The target is the Fic-like C-terminal domain-containing protein from Gammaproteobacteria, possibly just one domain of it (Fic stands for filamentation induced by cAMP).

Target sequence: MILRALEQSLTPQVTPQVTPQVGELLAALKGEMSREAIQGALQLQDRKSFRERYLQPALNAGWIEMTLPDKPNSRLQKYRLTAEGAALRRQQ

Starting minibinder, 89 residues: HSERERIARIYRYIARIAERLFRESGVSEKDYRVTINYFKFPGKEPYWPIVLNMPAKYKKIGKRVAKEIVRRVEKKFGVKAKGRYYFIQ

Here is the predicted structure of the unmutated complex.
């Protein structure tokens, strides 16, 4: 999702909608999981599609977060639900 | 004014402040993303998650901007906000 700071046409959502793909990611995420572990749990082989349709949207919406946000390329990088993501999953 | 109009007003304020702070810090519009949400879940205090994404070379700026956005919006509107960020190479 690309947000332009000066665009007046954007309407904020009360508790934003989640795509089926992101919903599947939120349901599959247990504790802290590496990118590979999440992708494997979802049984997805296409790394680009997983990043574009699952991982990136969940990060941008604030449903999940990196455990090492300062080191985006770390091999130790893992992902976990934010408080927002956990609340959204419970509402589903 | 309706709750919807108040939400829109706060959203526009956050967007305007974020753009101004990044511009003042020398970060080009092409180098950052700001996602502004308003979460209202049953039984929970509503609040504003604000997620910043930018190259890691700007991480100090990004962290400072996140804190300043939260401070300003909470002060101006009396709302609860949360700054989050993640970086890319």
């Amino acid at each position: 999702m690309i947000l332009r700071a000066l665009e007046q046409s954007l309407t904020p959502q009360v508790t934003p909608q989640v795509t089926p793909q992101v919903g599947e990611l939120l349901a599959a995420l247990k504790g802290e999981m590496s990118r590979e572990a999440i992708q494997g749990a979802l049984q997805l082989q296409d790394r680009k599609s997983f990043r574009e349709r699952y991982l990136q949207p969940a990060l941008n919406a604030g449903w999940i977060e990196m455990t090492l946000p300062d080191k985006p390329n770390s091999r130790l990088q893992k992902y976990r639900l934010t408080a927002e993501g956990a609340a959204l999953r419970r509402q589903q | 004014h309706s709750e919807r109009e108040r939400i829109a007003r706060i959203y526009r304020y956050i967007a305007r402040i974020a753009e101004r702070l990044f511009r003042e810090s020398g970060v080009s519009e092409k180098d950052y993303r700001v996602t502004i949400n308003y979460f209202k879940f049953p039984g929970k205090e509503p609040y504003w998650p604000i997620v910043l994404n930018m190259p890691a070379k700007y991480k100090k700026i990004g962290k400072r901007v996140a804190k300043e956005i939260v401070r300003r919006v909470e002060k101006k509107f009396g709302v609860k906000a949360k700054g989050r960020y993640y970086f890319i190479q």

The site combines a loop bearing target Pro12, Val14 and Pro16, a largely helical surface around target Asn60, Trp63 and Glu84, and a loop bearing target Asp70 and Pro72. Below, target residues are marked as such, and all others belong to the binder.

Every structure and outcome here reflects how a prediction model sees the interface, not a laboratory measurement. Each candidate is made from, and compared with, the reference: the best design so far.

## Candidate 1

Tyr47Lys + Val51Leu + Phe87Val has a strongly negative predicted effect. In the reference, Tyr47 on strand 2 hydrogen-bonds to target Glu84, Val51 grazes target Leu59 through Gly62, and Phe87 on strand 3 rests against target Pro69 and Asp70. The model cannot place the variant reliably, and no single edit can be blamed.

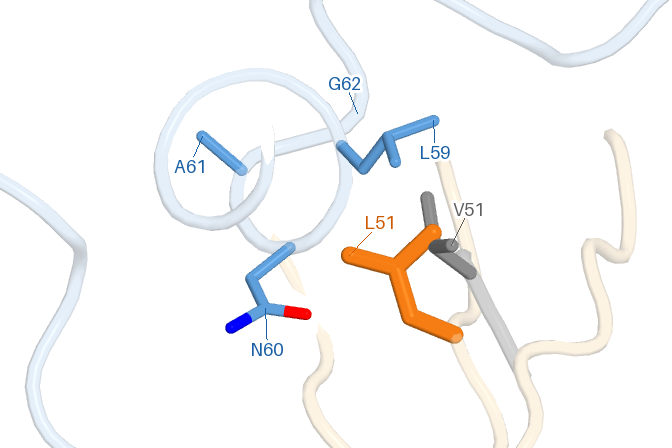
Val51Leu beside target Leu59 through Gly62, with the old side chain gray, the new one orange and target residues blue. These views use one predicted model apiece and draw its polar contacts as dashes; only those that persist from model to model count as bonds in the text.

## Candidate 2

Ile7Val + Glu29Asp + Ile36Trp is far less likely to bind, by the model. Ile7 on helix 1 contacts target Pro12, while the other two positions have no steady partner. No dependable pose emerges. Valine may fall short of the proline, or tryptophan may crowd strand 1.

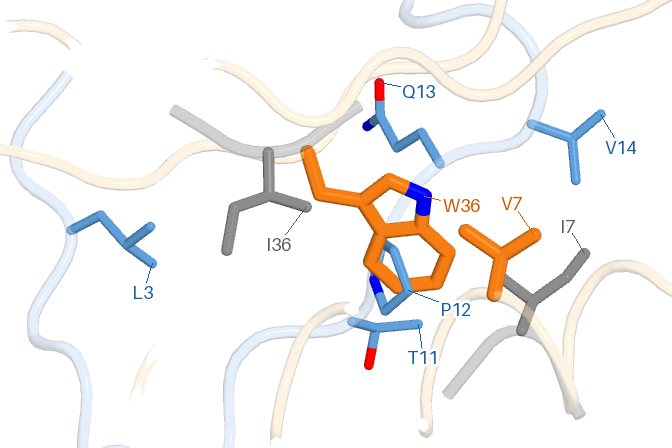
Ile36Trp and Ile7Val overlaid on the reference pose, near target Leu3 and Thr11 through Val14.

## Candidate 3

For Glu19Tyr + Tyr38Trp + Phe87His, the predicted effect is strongly negative. Glu19 has no regular target contact, but Tyr38 on strand 1 lies against target Val14 and pairs its backbone with target Thr15. Enlarging that ring while making position 87 more polar may disturb contacts with both loops, though the variant's placement is uncertain.

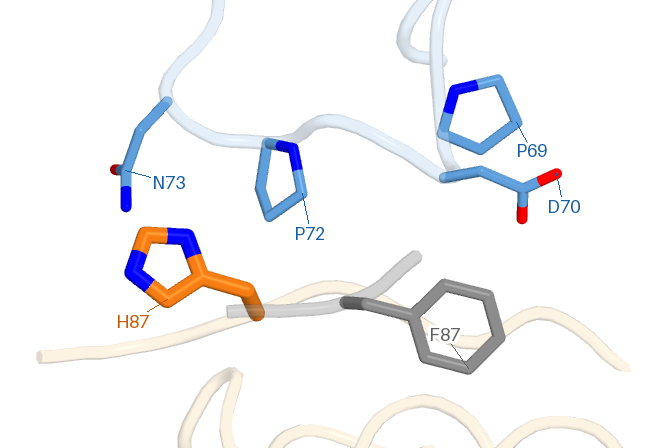
Phe87His with target Pro69, Asp70, Pro72 and Asn73.

## Candidate 4

Phe39Val has a roughly neutral predicted effect. The ring on strand 1 sits against target Pro16, Trp63 and Glu84, whereas valine only brushes the first two. Lys40 also loses its backbone hydrogen bond to target Thr15. Despite its contacts, the ring appears dispensable here.

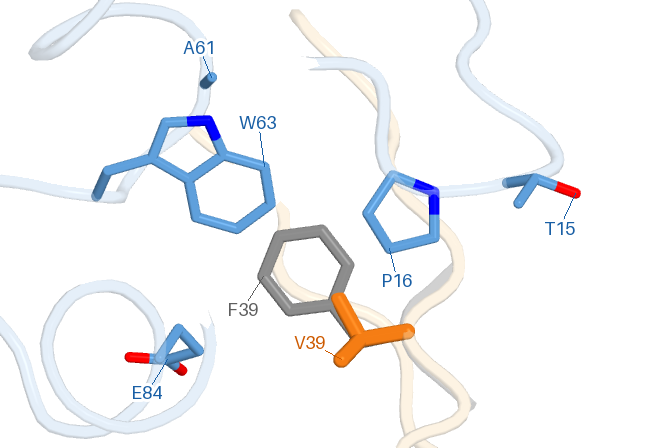
Phe39Val among target Pro16, Trp63 and Glu84.

## Candidate 5

Arg84Tyr leaves the design less likely to bind, by the model. Arg84 on strand 3 forms salt bridges with target Glu65 and Glu84 and leans on target Thr82. Neutral tyrosine cannot supply that charge pairing, which probably explains why the model finds no convincing pose.

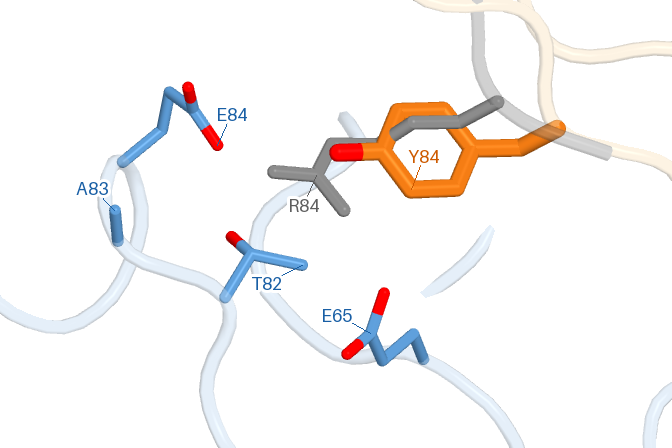
Arg84Tyr with target Glu65, Thr82 and Glu84.

## Candidate 6

With Arg12Tyr, predicted binding is essentially unchanged. Arginine has no steady partner at this helix 1 position, while tyrosine reaches target Leu6. Asn37 also gains a hydrogen bond to the backbone of target Asn60, but these additions bring no clear benefit.

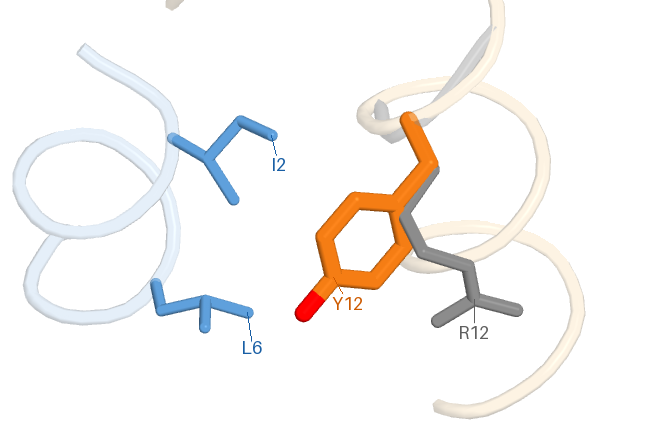
Arg12Tyr near target Ile2 and Leu6, with the old binder overlaid on the new pose.

## Candidate 7

Arg12Leu is about as likely to bind as the reference, by the model. Neither side chain holds a target contact. With charged, aromatic and aliphatic residues faring alike, position 12 looks permissive.

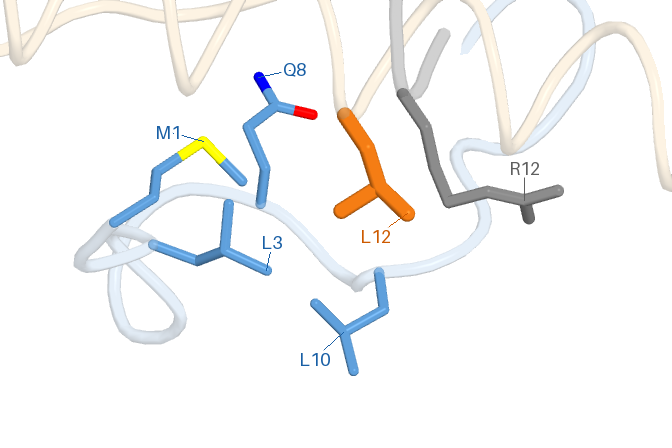
Arg12Leu with target Met1, Leu3, Gln8 and Leu10.

## Candidate 8

The predicted effect of Arg33Lys is about neutral. Arginine on strand 1 contacts target Met1, while lysine keeps the charge and merely skims target Asn60. Phe39 also comes away from target Trp63, suggesting that neither lost contact is essential.

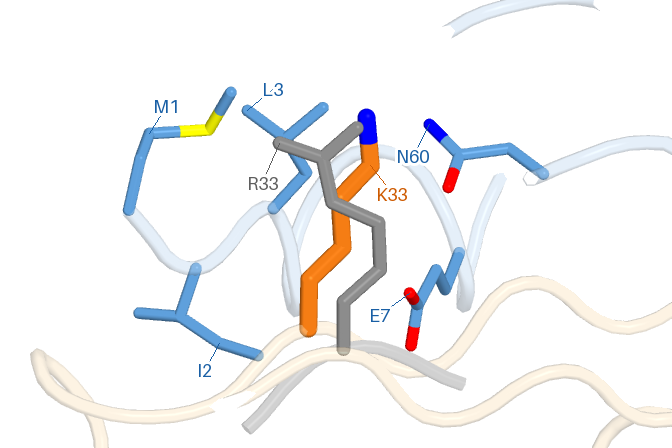
Arg33Lys with target Met1, Glu7 and Asn60.

## Candidate 9

Tyr11Ala + Tyr38Arg + Phe87Trp is much less likely to bind, by the model. Alanine removes the helix 1 ring that meets target Leu10 and Pro12, arginine brings charge to the position beside target Val14, and tryptophan enlarges the partner of target Pro69. Any could hurt, and there is no trustworthy pose to inspect.

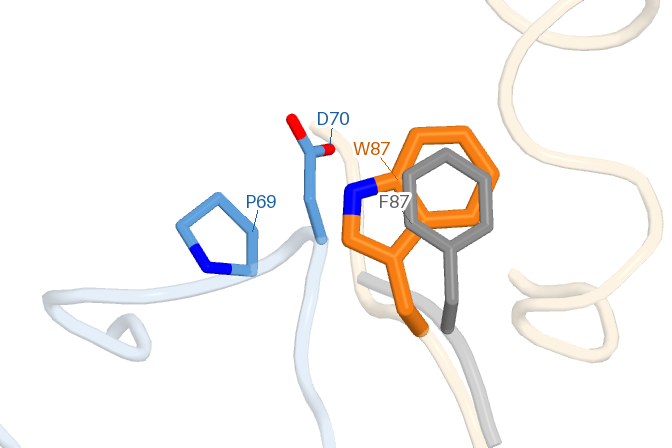
Phe87Trp overlaid on the reference pose, beside target Pro69 and Asp70.

## Candidate 10

Arg33Tyr + Phe39Tyr + Arg84Ser has a large negative predicted effect, and its pose is unresolved. Serine cannot keep the salt bridges to target Glu65 and Glu84, echoing Arg84Tyr. The two new tyrosines on strand 1 may add to the loss.

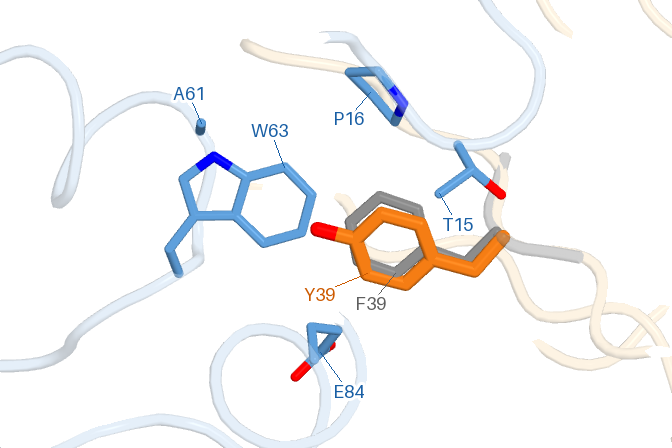
Phe39Tyr overlaid on the reference pose, among target Pro16, Trp63 and Glu84.

## Candidate 11

Ile88Phe makes the design far more likely to bind, by the model, and becomes the reference. Both side chains on strand 3 only graze target Pro72, so direct contact does not explain the gain.

Elsewhere, Phe39 reaches target Leu88, Val51 meets target Gly62, and Asn53 hydrogen-bonds to the backbone of target Asn60. Thr35's packing and Tyr86's hydrogen bond with target Asn60 disappear, as does Phe87's contact with target Pro69. The larger ring may act indirectly, adjusting how the strands sit.

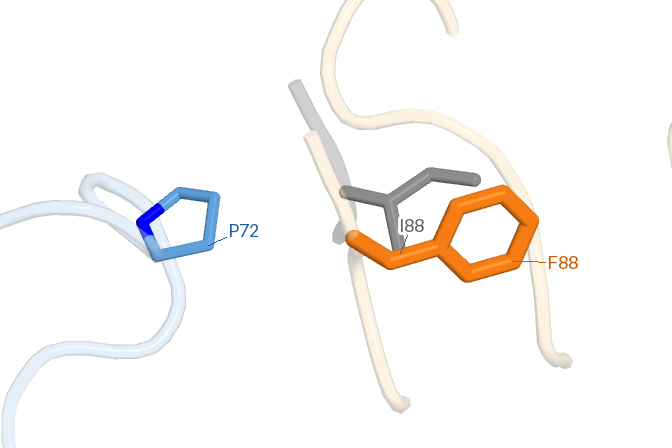
Ile88Phe near target Pro72.

## Candidate 12

For Tyr85Arg, the predicted effect is strongly negative. Tyrosine on strand 3 has no steady partner, and arginine gains a salt bridge to target Asp70. However, the binder shifts: Tyr38 trades target Val14 for target Pro12, Tyr11 leaves target Ser9, and Asn37 leaves target Pro16. The rearrangement may cost more than the charge pair returns in this background.

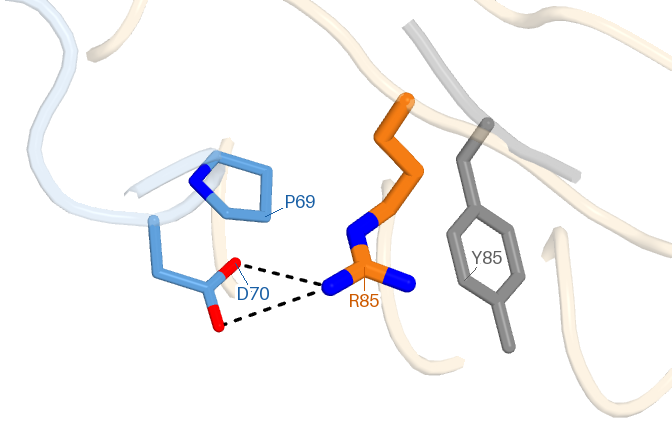
Tyr85Arg beside target Pro69 and Asp70.

## Candidate 13

Ala8Asn + Tyr11Ile + Tyr86Lys is far less likely to bind, by the model, and cannot be placed with confidence. In the reference, Ala8 brushes target Leu10, Tyr11 meets target Ser9 and Pro12, and Tyr86 on strand 3 covers target Leu59, Asn60 and Met66. Lysine plausibly suits that largely nonpolar patch poorly, but its effect is not isolated.

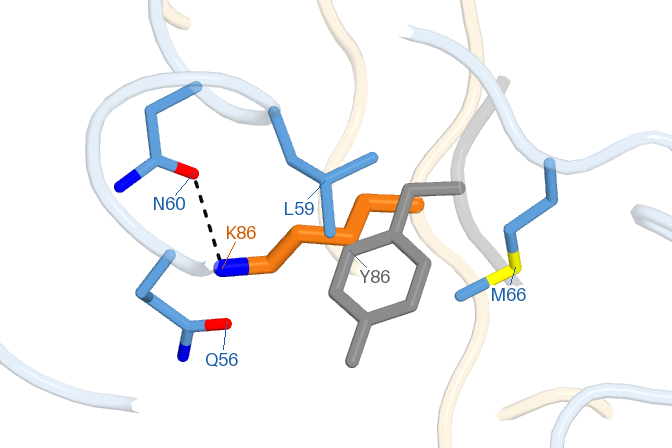
Tyr86Lys with target Gln56, Leu59, Asn60 and Met66.

## Candidate 14

Glu29Lys + Tyr47Val + Tyr85Arg has a positive predicted effect, and all three edits join Ile88Phe in the reference. Loop position 29 still has no steady partner. Val47 keeps the packing against target Glu84 without the hydrogen bond, and Arg85 again pairs with target Asp70. The pose shifts, bringing Thr35 and Asn37 onto target Asn60.

Since Tyr85Arg alone fares badly, one or both companion edits change the balance. Perhaps the smaller valine lets the shifted binder settle.

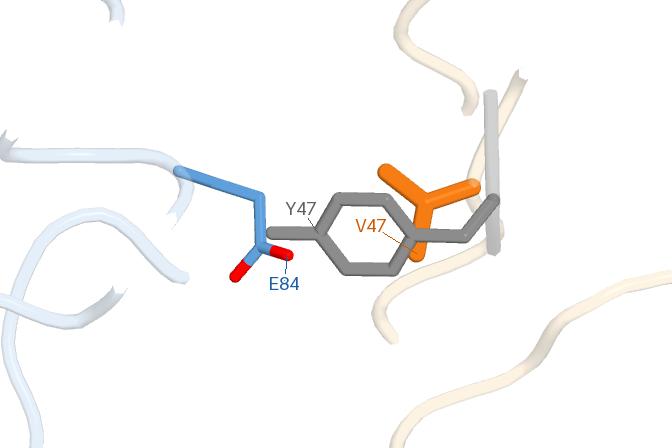
Tyr47Val beside target Glu84, with the old binder overlaid on the new pose.

## Candidate 15

With Arg33Tyr + Tyr38Leu + Val47Tyr, the predicted effect is heavily negative. In the reference, Arg33 grazes target Asn60, Tyr38 rests on target Pro12, and Val47 meets target Glu84. Restoring Tyr47 alongside Arg85 recalls candidate 12, although losing the ring at 38 could also matter. The new pose is too uncertain to interpret.

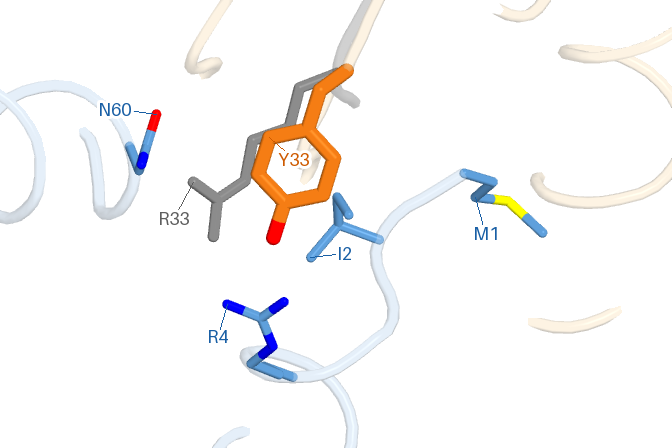
Arg33Tyr overlaid on the reference pose, near target Met1, Arg4 and Asn60.

## Candidate 16

Phe39Tyr + Arg84Lys + Tyr86Ala is much less likely to bind, by the model, and yields no reliable pose. Alanine strips the ring from target Leu59 and Met66. Lysine keeps the charge but may not span target Glu65 and Glu84, while Tyr39 adds a hydroxyl to mostly nonpolar surroundings. Their separate costs are unknown.

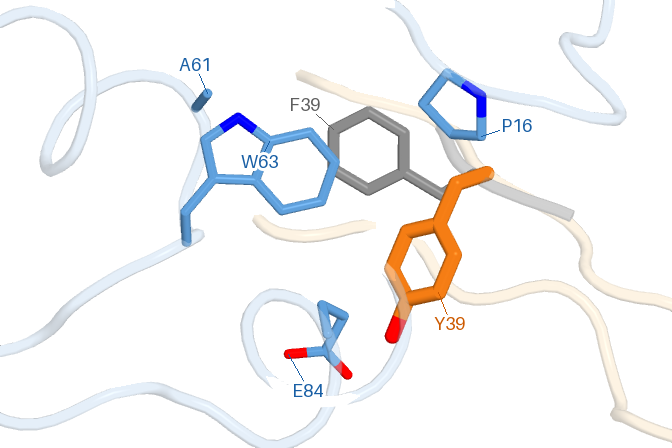
Phe39Tyr overlaid on the reference pose, with target Pro16, Ala61, Trp63 and Glu84.

## Candidate 17

The predicted effect of Ile7Val + Ala15Leu + Lys63Met is strongly negative, with no settled placement. Methionine cannot keep the salt bridge from Lys63 on helix 2 to target Asp70, and valine shortens the partner of target Pro12. Ala15 has no steady target contact, but added bulk there could contribute too.

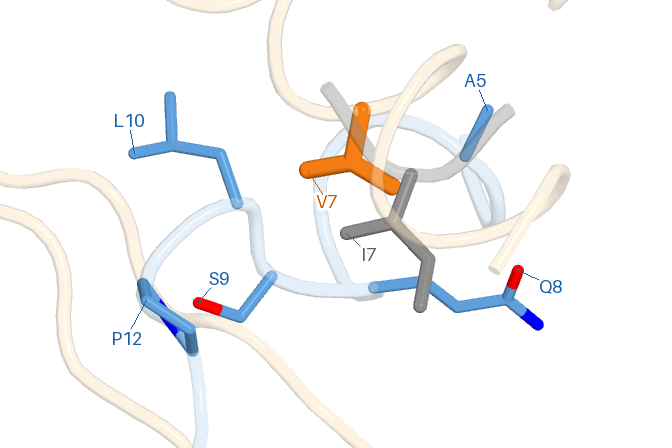
Ile7Val with target Ser9, Leu10 and Pro12.

## Candidate 18

Lys40Ile + Val47Tyr + Pro49Asn is far less likely to bind, by the model. Loop residue Ile40 turns a glancing contact with target Val14 into packing and adds a backbone hydrogen bond to target Thr15. Tyr47 regains its hydrogen bond to target Glu84, while position 49 stays marginal. But the binder shifts, and Phe41 leaves target Trp63 and Ala87, a loss that may outweigh the local gains.

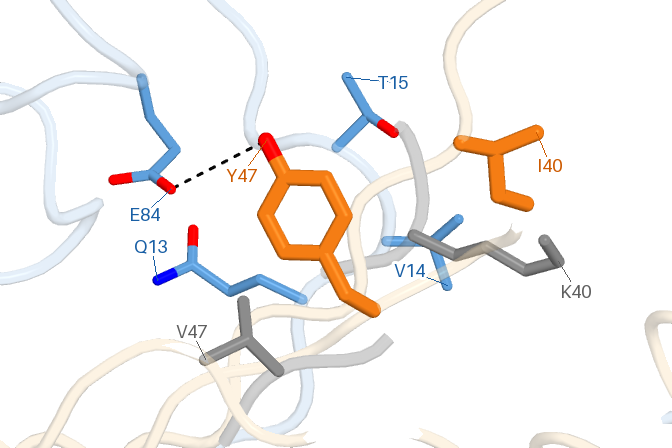
Lys40Ile and Val47Tyr with target Gln13, Val14, Thr15 and Glu84.

## The final design

Candidate 14 is the best overall. It carries Glu29Lys + Tyr47Val + Tyr85Arg + Ile88Phe, has a confidently predicted interface, and is far more likely to bind than the start, by the model.

Final sequence: HSERERIARIYRYIARIAERLFRESGVSKKDYRVTINYFKFPGKEPVWPIVLNMPAKYKKIGKRVAKEIVRRVEKKFGVKAKGRRYFFQ

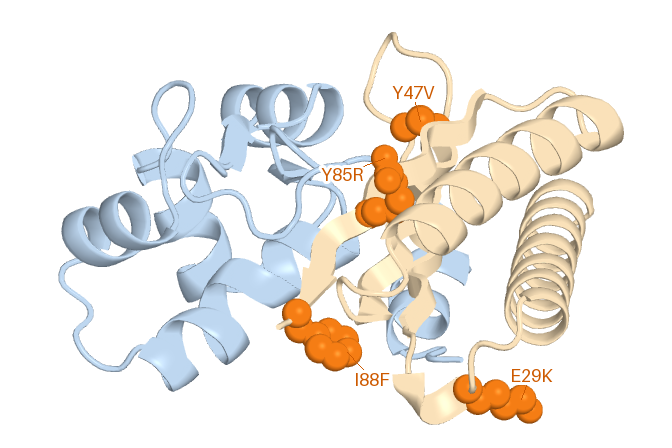
The final complex, with the target pale blue, the binder pale orange and side chains that differ from the start as orange spheres.

## What the predictions favor

The predictions favor positive side chains facing the target's acidic residues. Arg84 bridges target Glu65 and Glu84, and replacing it alone with tyrosine hurts. Lys82 also pairs with target Glu84, and Lys63 and Arg85 with target Asp70.

Aromatic and aliphatic residues supply the modelled packing: Ile7 and Tyr38 on target Pro12, Phe39 and Phe41 around target Pro16 and Trp63, Tyr86 over target Leu59 and Met66, and Phe87 against target Pro69 and Pro72. Evidence for keeping positions 7, 38, 86 and 87 comes only from combined edits, and Phe41 is never varied. Phenylalanine at 88 gives the clearest predicted gain despite minimal target contact. The starting design tolerates tyrosine or leucine at 12, lysine at 33 and valine at 39.

The predictions argue against neutralizing position 84, removing the ring at 86, or changing several packing residues at once. Every design combining Arg85 with Tyr47 also fares badly, so Arg85 is best kept with Val47 and Lys29. A new salt bridge or hydrogen bond is worth judging by what happens to the rest of the interface.